Minibinder variants against the LexA repressor DNA-binding domain-containing protein

The target is a LexA repressor DNA-binding domain-containing protein from the FCB group.

Target sequence: MATTLSEDEKTILRYMIDLEDRGSEWPPARRIVTGTAIGSLRVEALLSTLALRGFVAAHPNLDEDPRYSVTSSGRQTLFKGGS

Starting binder sequence: NEDEKDLNIFLTALKQIMKARLIQFDKILNSGGSGGEPAKEILPYLILQLISDIRRAIRIIKEYKELQKKKQQQ

Modelled complex:
Amino acid sequence: MATTLSEDEKTILRYMIDLEDRGSEWPPARRIVTGTAIGSLRVEALLSTLALRGFVAAHPNLDEDPRYSVTSSGRQTLFKGGS
Amino acid sequence: NEDEKDLNIFLTALKQIMKARLIQFDKILNSGGSGGEPAKEILPYLILQLISDIRRAIRIIKEYKELQKKKQQQ
């Protein structure tokens, strides 16, 4: 139940992991929107629920939008729940 | 009305996130003893997180309103 990921959630997590594995900076939401072609409201909603579930961490900035990373729990859930 | 559903999901989740931050903030301010000086070092970070949450909410509500405006102009 709580471990089930929707297709949009999987797409978001895979995109973020691909960026991290390339050595890219953690993305803000707008970069995730552009990279996944998922709508802005949907991305923000899913990032927030993924954060509540402990699969994503938000890293705030004083003057900019927060950046997001995938937690080890988020990686495990995607690997086991998405495959 | 997928936009309205997404907005509701976002606001509901963000409220829960912010509530947890405020509870943590209150515990640190009122406990004083157990966490001591190290616990109070987190307070500016919690404030930064809350400011970020509010800024996100304002931006997302504005984006929702813009999307609804475009739909009604069609």
């Amino acid at each position: 139940m709580a471990t089930t990921l929707s297709e949009d959630e999987k797409t978001i997590l895979r995109y973020m992991i691909d960026l991290e594995d390339r050595g890219s900076e953690w993305p803000p939401a707008r970069r995730i929107v552009t990279g996944t072609a998922i709508g802005s409201l949907r991305v923000e909603a899913l990032l927030s629920t993924l954060a509540l579930r402990g699969f994503v961490a938000a890293h705030p900035n004083l003057d900019e939008d927060p950046r997001y990373s995938v937690t080890s729990s988020g990686r495990q859930t995607l690997f086991k729940g998405g495959s | 009305n997928e936009d309205e559903k997404d907005l509701n999901i976002f606001l509901t989740a963000l409220k829960q996130i912010m509530k947890a931050r405020l509870i943590q903030f209150d515990k640190i301010l009122n406990s004083g003893g157990s966490g001591g000086e190290p616990a109070k070092e987190i307070l500016p970070y919690l404030i930064l997180q809350l400011i970020s949450d509010i800024r996100r909410a304002i931006r997302i509500i504005k984006e929702y309103k813009e999307l609804q405006k475009k739909k009604q102009q069609q």

Every structure and every effect on binding described here is a computational prediction, not a measurement.

A13S/S52A is predicted to diminish binding relative to the starting binder, which remains the parent sequence. In the binder's first helix, Ala13 sits against target Ser48, Thr49 and Leu52, and serine keeps only Ser48 and Thr49. Binder position 52, in the second helix, grazes target Pro60 and Pro66 with either side chain. A hydroxyl may be awkward to bury at position 13, though either mutation could be responsible.

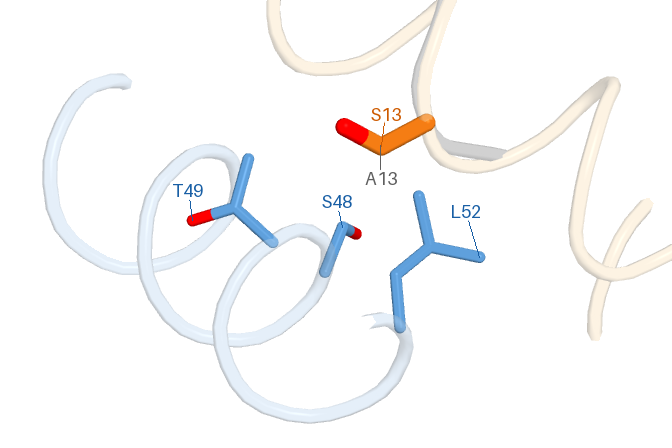
A13S beside target Ser48, Thr49 and Leu52, with the old side chain in gray, the new one in orange and target residues in blue. Throughout, dashed lines are the polar contacts of just the one model drawn; the description keeps to bonds found in a majority of the models.

D6N/Q16E is predicted to be neutral and is not carried forward. In the first helix, Asn6 still lies against target Leu41 and Arg42, but a hydrogen bond to Arg42 replaces the salt bridge made by Asp6. Binder Glu2 also loses its bridge to that arginine, while Glu16 touches target Leu52 as Gln16 does. Charge pairing here seems dispensable when a polar contact remains.

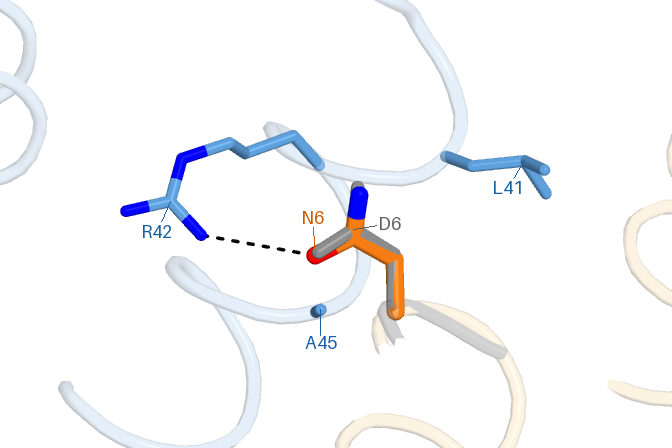
D6N with target Leu41, Arg42 and Ala45.

With I9K/I17Q, predicted binding is weaker. Lys9 keeps the isoleucine's contact with target Ala45 and adds Thr49. Gln17 retains target Leu52 but gives up Ser48, and binder Ala13 loses touch with that leucine. Both mutations put polar groups on the contact face of the first helix, which probably makes it more costly to bury.

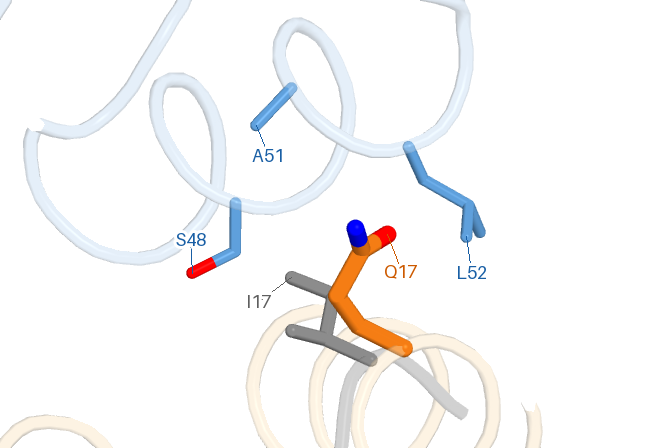
I17Q near target Ser48, Ala51 and Leu52.

S52W/L67F is predicted to be strongly deleterious. Binder Ser52 only skims a target loop, whereas tryptophan lies along its Asn61, Glu64, Asp65 and Pro66 and hydrogen bonds to the Asn61 backbone. Meanwhile, binder Arg55 loses its bond to target Leu62, and binder Arg56 leaves target Pro66. Target Leu41 loses contact with binder positions 3 and 67. The bulky indole may gain its contacts by displacing the surrounding interface.

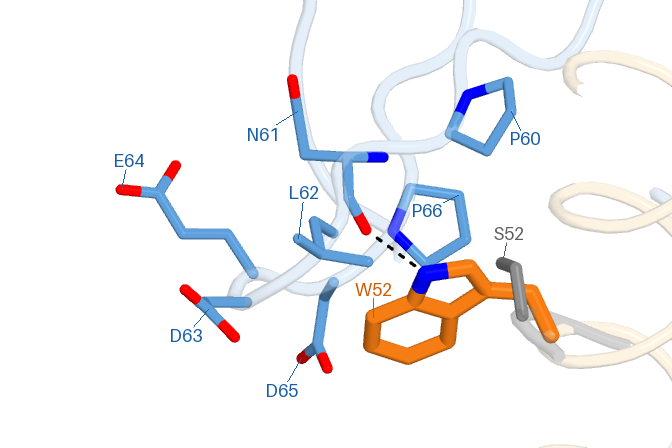
S52W and the target loop from Pro60 to Pro66.

F10M/R56K is predicted to be harmful. Binder Phe10 covers target Glu44 and Ala45, while methionine reaches only Ala45. In the second helix, Lys56 preserves the arginine's salt bridge to target Glu44 and hydrogen bonds to target Ser48 and Tyr68, but not its contact with Pro66. Binder Arg59 also loses its bridge to target Asp65. Since lysine reproduces much of the polar network, the missing aromatic ring is a plausible cause.

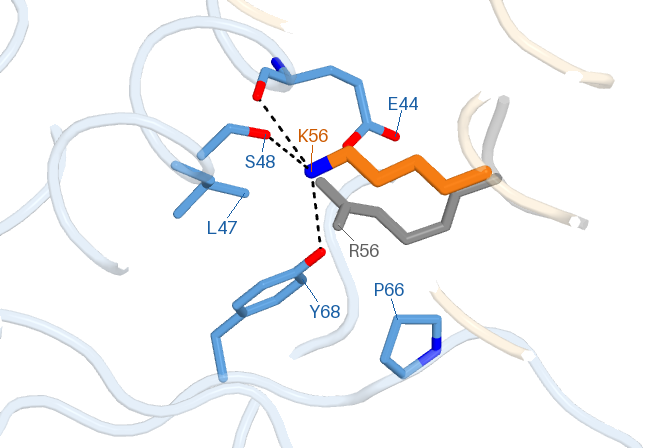
R56K among target Glu44, Ser48, Pro66 and Tyr68.

For D3I/R55Y, the prediction is diminished binding. Near the binder's N-terminus, Asp3 rests on target Leu41, which isoleucine hardly reaches despite being hydrophobic. Binder Arg55 donates a hydrogen bond to the backbone of target Leu62, whereas tyrosine finds no lasting partner. Both sites lose contact, and their contributions cannot be separated.

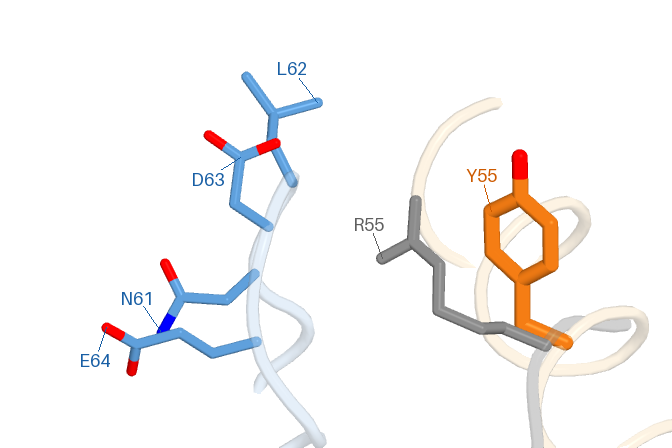
R55Y beside target Asn61, Leu62, Asp63 and Glu64.

E2M/L67F is predicted to be harmless, with no gain to carry forward. Met2 trades the glutamate's salt bridge with target Arg42 for contact with target Leu41. Binder Leu7 joins it there as Asp3 and Phe67 fall away, and Ala13 loses target Leu52. The new packing may offset the losses. L67F is tolerated in this pairing, which points toward the tryptophan as the problem in S52W/L67F.

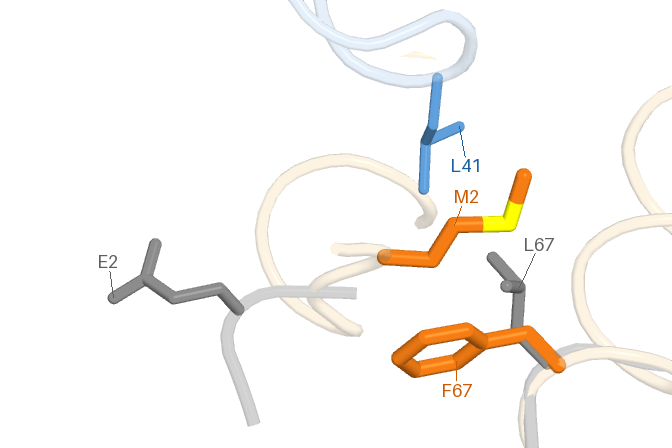
E2M/L67F around target Leu41, with the old binder laid onto the new pose.

Predicted binding is much weaker with A13L/E63R. Leu13 touches target Ser48 and Leu52 but loses Thr49, and its binder neighbors Gln16 and Ile17 come off the target, as though the larger side chain props the helix away. In the second helix, Glu63 hydrogen bonds to target Ser40, while arginine merely brushes Ser40 and Leu41. Both disruptions may contribute.

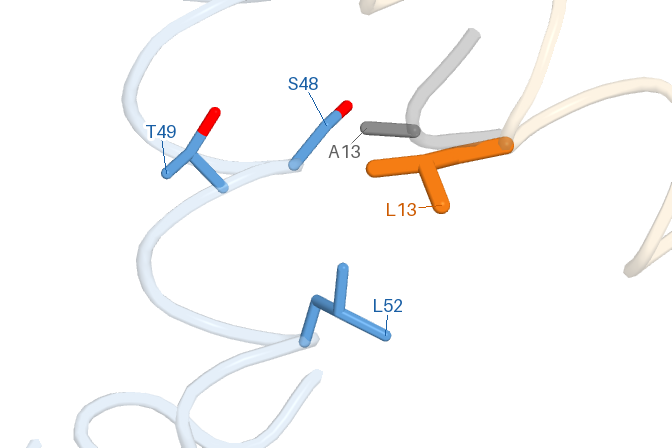
A13L against target Ser48, Thr49 and Leu52.

E2V/F10Y is predicted to be deleterious. Val2 cannot form the glutamate's salt bridge with target Arg42, and the ring at binder position 10 shifts from target Glu44 and Ala45 to Ala45 and Ser48. Earlier neutral variants also lack that bridge, so the likelier explanation is that the tyrosine hydroxyl fits poorly where phenylalanine sits.

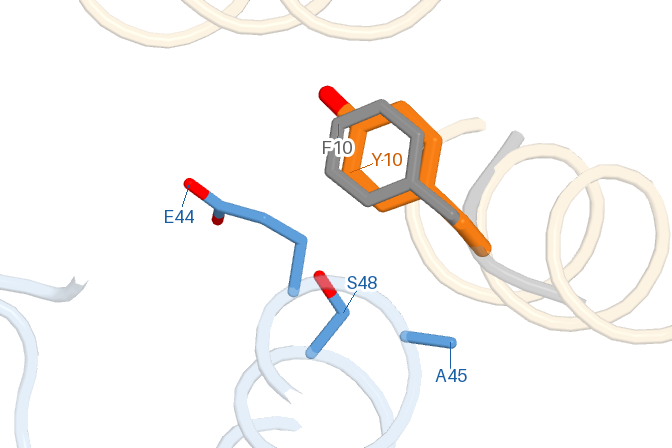
F10Y with target Glu44, Ala45 and Ser48.

D6E/R55W is predicted to diminish binding. Glu6 keeps the aspartate's contact with target Leu41 and its salt bridge to Arg42, although binder Glu2 loses its own bridge. Trp55 gives up the arginine's hydrogen bond to target Leu62 and makes no stable contact, while binder Ser52 settles against target Pro60. Together with the earlier tyrosine, this suggests that aromatics suit position 55 poorly, though neither is tested alone.

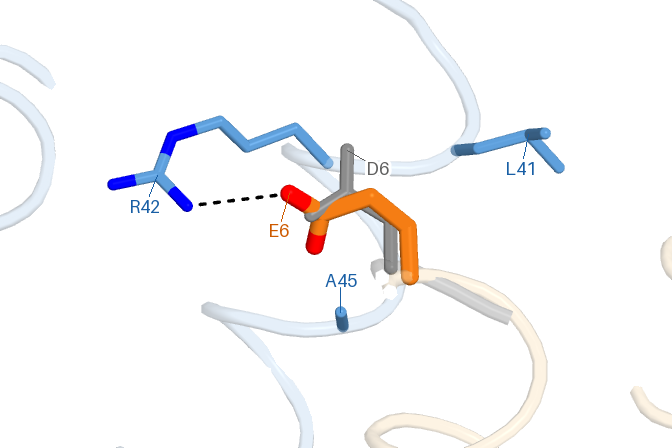
D6E next to target Leu41, Arg42 and Ala45.

The D3G/Q49K variant has weaker predicted binding. Gly3 has no side chain to rest on target Leu41 as aspartate does, and glycine may also loosen the start of the helix. In the second helix, Lys49 keeps the glutamine's contact with target Pro60, but nearby binder Tyr45 loses it. Binder Ala13 also parts from target Leu52, so the cost could arise in several places.

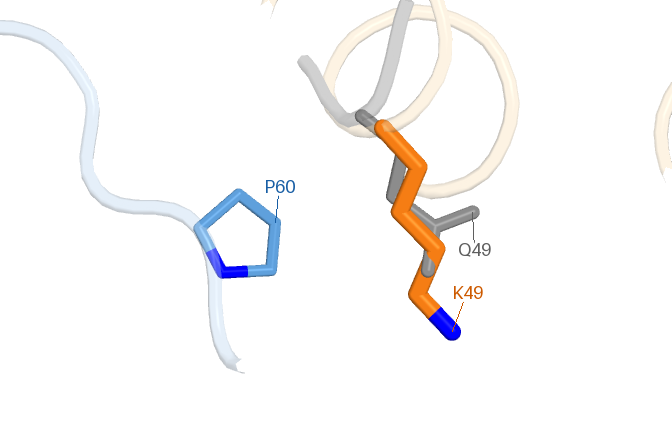
Q49K beside target Pro60.

A20R/L46I is predicted to boost binding and becomes the parent sequence. Binder Ala20 has no regular contact with the target, but arginine lies against target Leu52 and hydrogen bonds to its backbone, even as binder Ala13 loses that leucine. Binder position 46 stays off the interface. Extending the first helix's contact face is the probable benefit, although Ile46 could act indirectly.

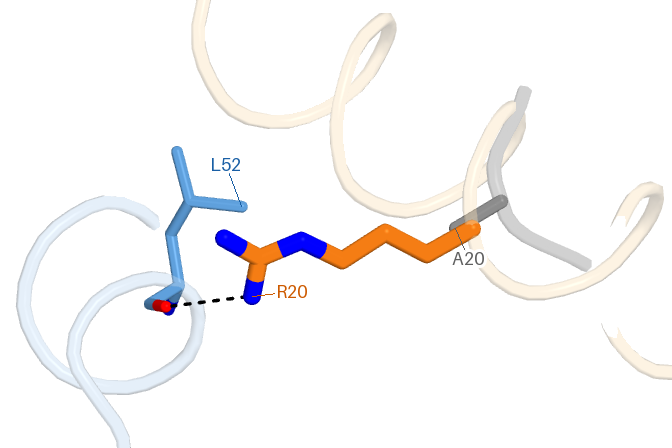
A20R with target Leu52.

L14T/I60V is predicted to be beneficial, and both mutations join A20R/L46I in the parent sequence. Leu14 makes no stable target contact, whereas Thr14 offers a hydroxyl that bonds to target Ser48. The smaller Val60 still rests on target Glu44, and binder Arg56 gains a hydrogen bond to the Glu44 backbone while leaving target Pro66. The shorter side chains may together let the target helix seat more closely.

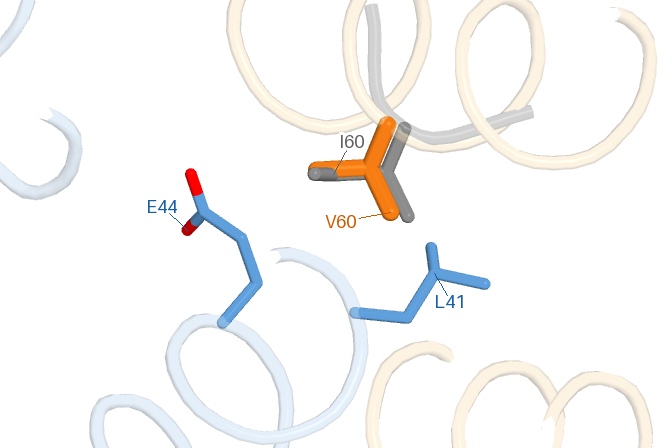
I60V near target Leu41 and Glu44.

E2K/F10L is predicted to be very harmful relative to this new parent sequence. Glu2 now only grazes target Arg42, and lysine, which shares the arginine's charge, stays clear of the target. Leu10 still touches target Glu44 and Ala45, yet the hydrogen bonds from binder Thr14 to target Ser48 and from binder Arg56 to the Glu44 backbone disappear. Binder Ser52 also leaves target Pro60. The phenyl ring may set how the helices meet, and charge repulsion could add to the cost.

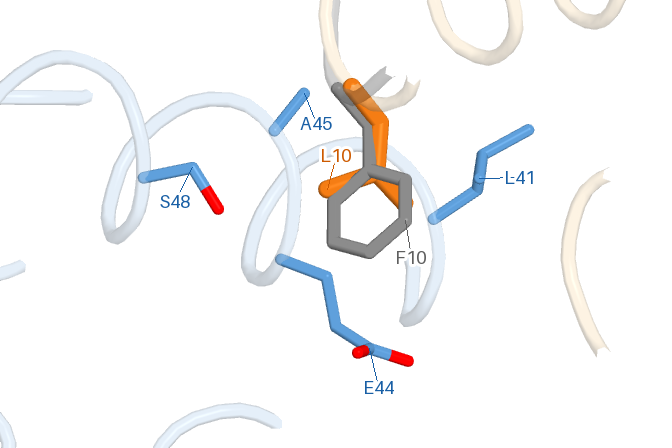
F10L among target Leu41, Glu44, Ala45 and Ser48.

I51K/R55L leaves predicted binding about the same and is not kept. Binder position 51 exchanges a marginal contact with target Leu62 for one with Asp63. Leu55 loses both the arginine's hydrogen bond to the target Leu62 backbone and its contact with Asp63. That bond therefore looks dispensable, and its loss alone is unlikely to explain the earlier variants with aromatics at position 55.

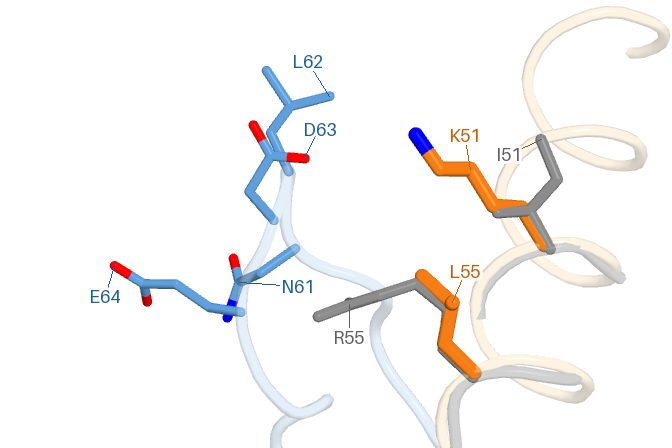
I51K/R55L along target Asn61, Leu62, Asp63 and Glu64.

A13L/Q49M is predicted to be deleterious. Leu13 adds target Leu52 to the alanine's contacts, and Met49 sits more fully on target Pro60 than glutamine does. However, binder Thr14 loses its bond to target Ser48, while target Leu52 loses its contact with binder Gln16 and its backbone bond with binder Arg20. Leucine at position 13 again appears to pack at its neighbors' expense.

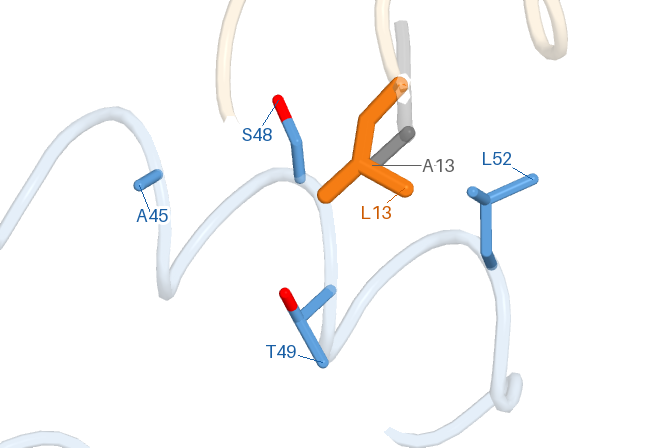
A13L with target Ala45, Ser48, Thr49 and Leu52.

L7Y/R56T is predicted to be neutral, so the parent sequence stays. Tyr7 reaches target Leu41, which Leu7 does not regularly touch. Thr56 is too short to reproduce the arginine's bonds to target Glu44, Ser48 and Tyr68, and binder Thr14 loses its bond to Ser48 too. Tyrosine packing may compensate, but the contacts do not readily explain why such losses are tolerated.

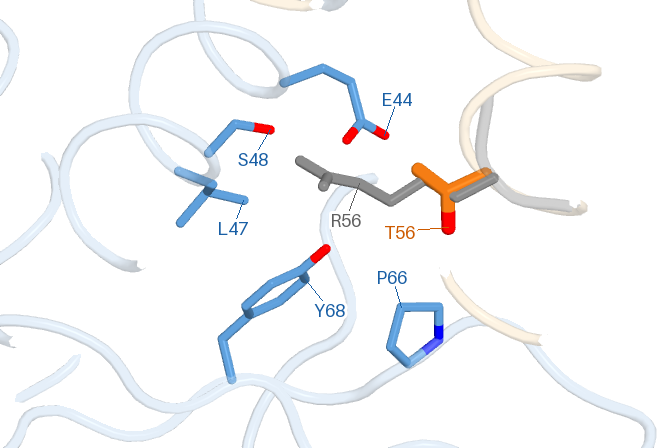
R56T among target Glu44, Ser48, Pro66 and Tyr68.

R59F/Y64D is predicted to diminish binding sharply. In the parent sequence, Arg59 forms salt bridges with target Glu44 and Asp65, and Tyr64 covers target Leu41. The variant cannot be placed reliably on the target, so its contacts are unknown. Removing a positive charge from an acidic patch and putting a carboxylate beside a leucine could each be costly.

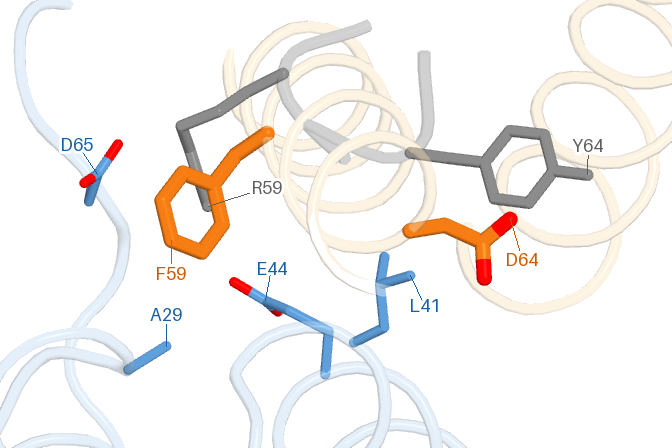
R59F/Y64D laid onto the earlier design's pose, with target Ala29, Leu41, Glu44 and Asp65.

The best design overall carries L14T/A20R/L46I/I60V. It has stronger predicted binding than the starting binder and a confidently modelled interface.

Final binder sequence: NEDEKDLNIFLTATKQIMKRRLIQFDKILNSGGSGGEPAKEILPYIILQLISDIRRAIRVIKEYKELQKKKQQQ

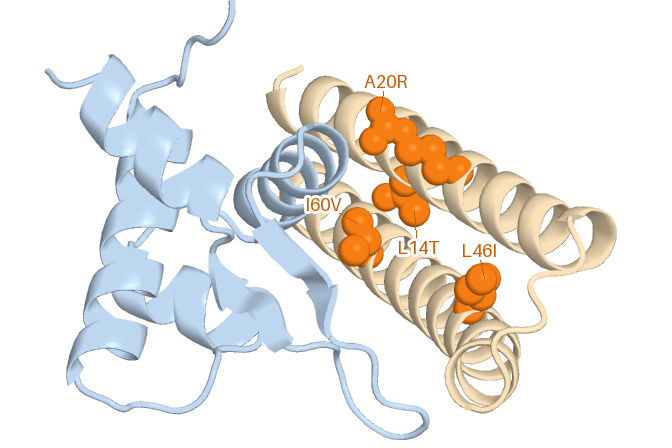
The final complex, with the target in pale blue, the binder in pale orange and side chains that differ from the start as orange spheres.

The predictions favor a binder whose first helix fits closely along the target helix from Leu41 to Leu52. On the binder, that means phenylalanine at position 10, a small alanine at 13 and hydrophobic side chains at 9 and 17. The improved variants add a small hydroxyl at 14 for target Ser48 and a long hydrogen bond donor at 20 for the target Leu52 backbone, alongside binder Val60 and Ile46 respectively. Target Arg42 appears to accept either aspartate or asparagine at binder position 6.

On the second helix, the favored design keeps a positive Arg59 by target Glu44 and Asp65, a hydrogen bond acceptor in Glu63 for target Ser40, and an aromatic Tyr64 over target Leu41, although these are only changed in pairs of mutations. Binder Tyr45 and Leu48 cover target Pro60 but are untested. Binder Arg55 and Arg56 look important in the structure, yet each is replaced in a variant with no predicted loss.

The predictions argue against bulk at binder positions 13 and 52, aromatics at 55, polar residues at 9 and 17 together, and methionine, tyrosine or leucine in place of Phe10. Both variants that replace binder Asp3 also fare worse. Above all, they disfavor large side chains that win contacts of their own while lifting their neighbors off the target.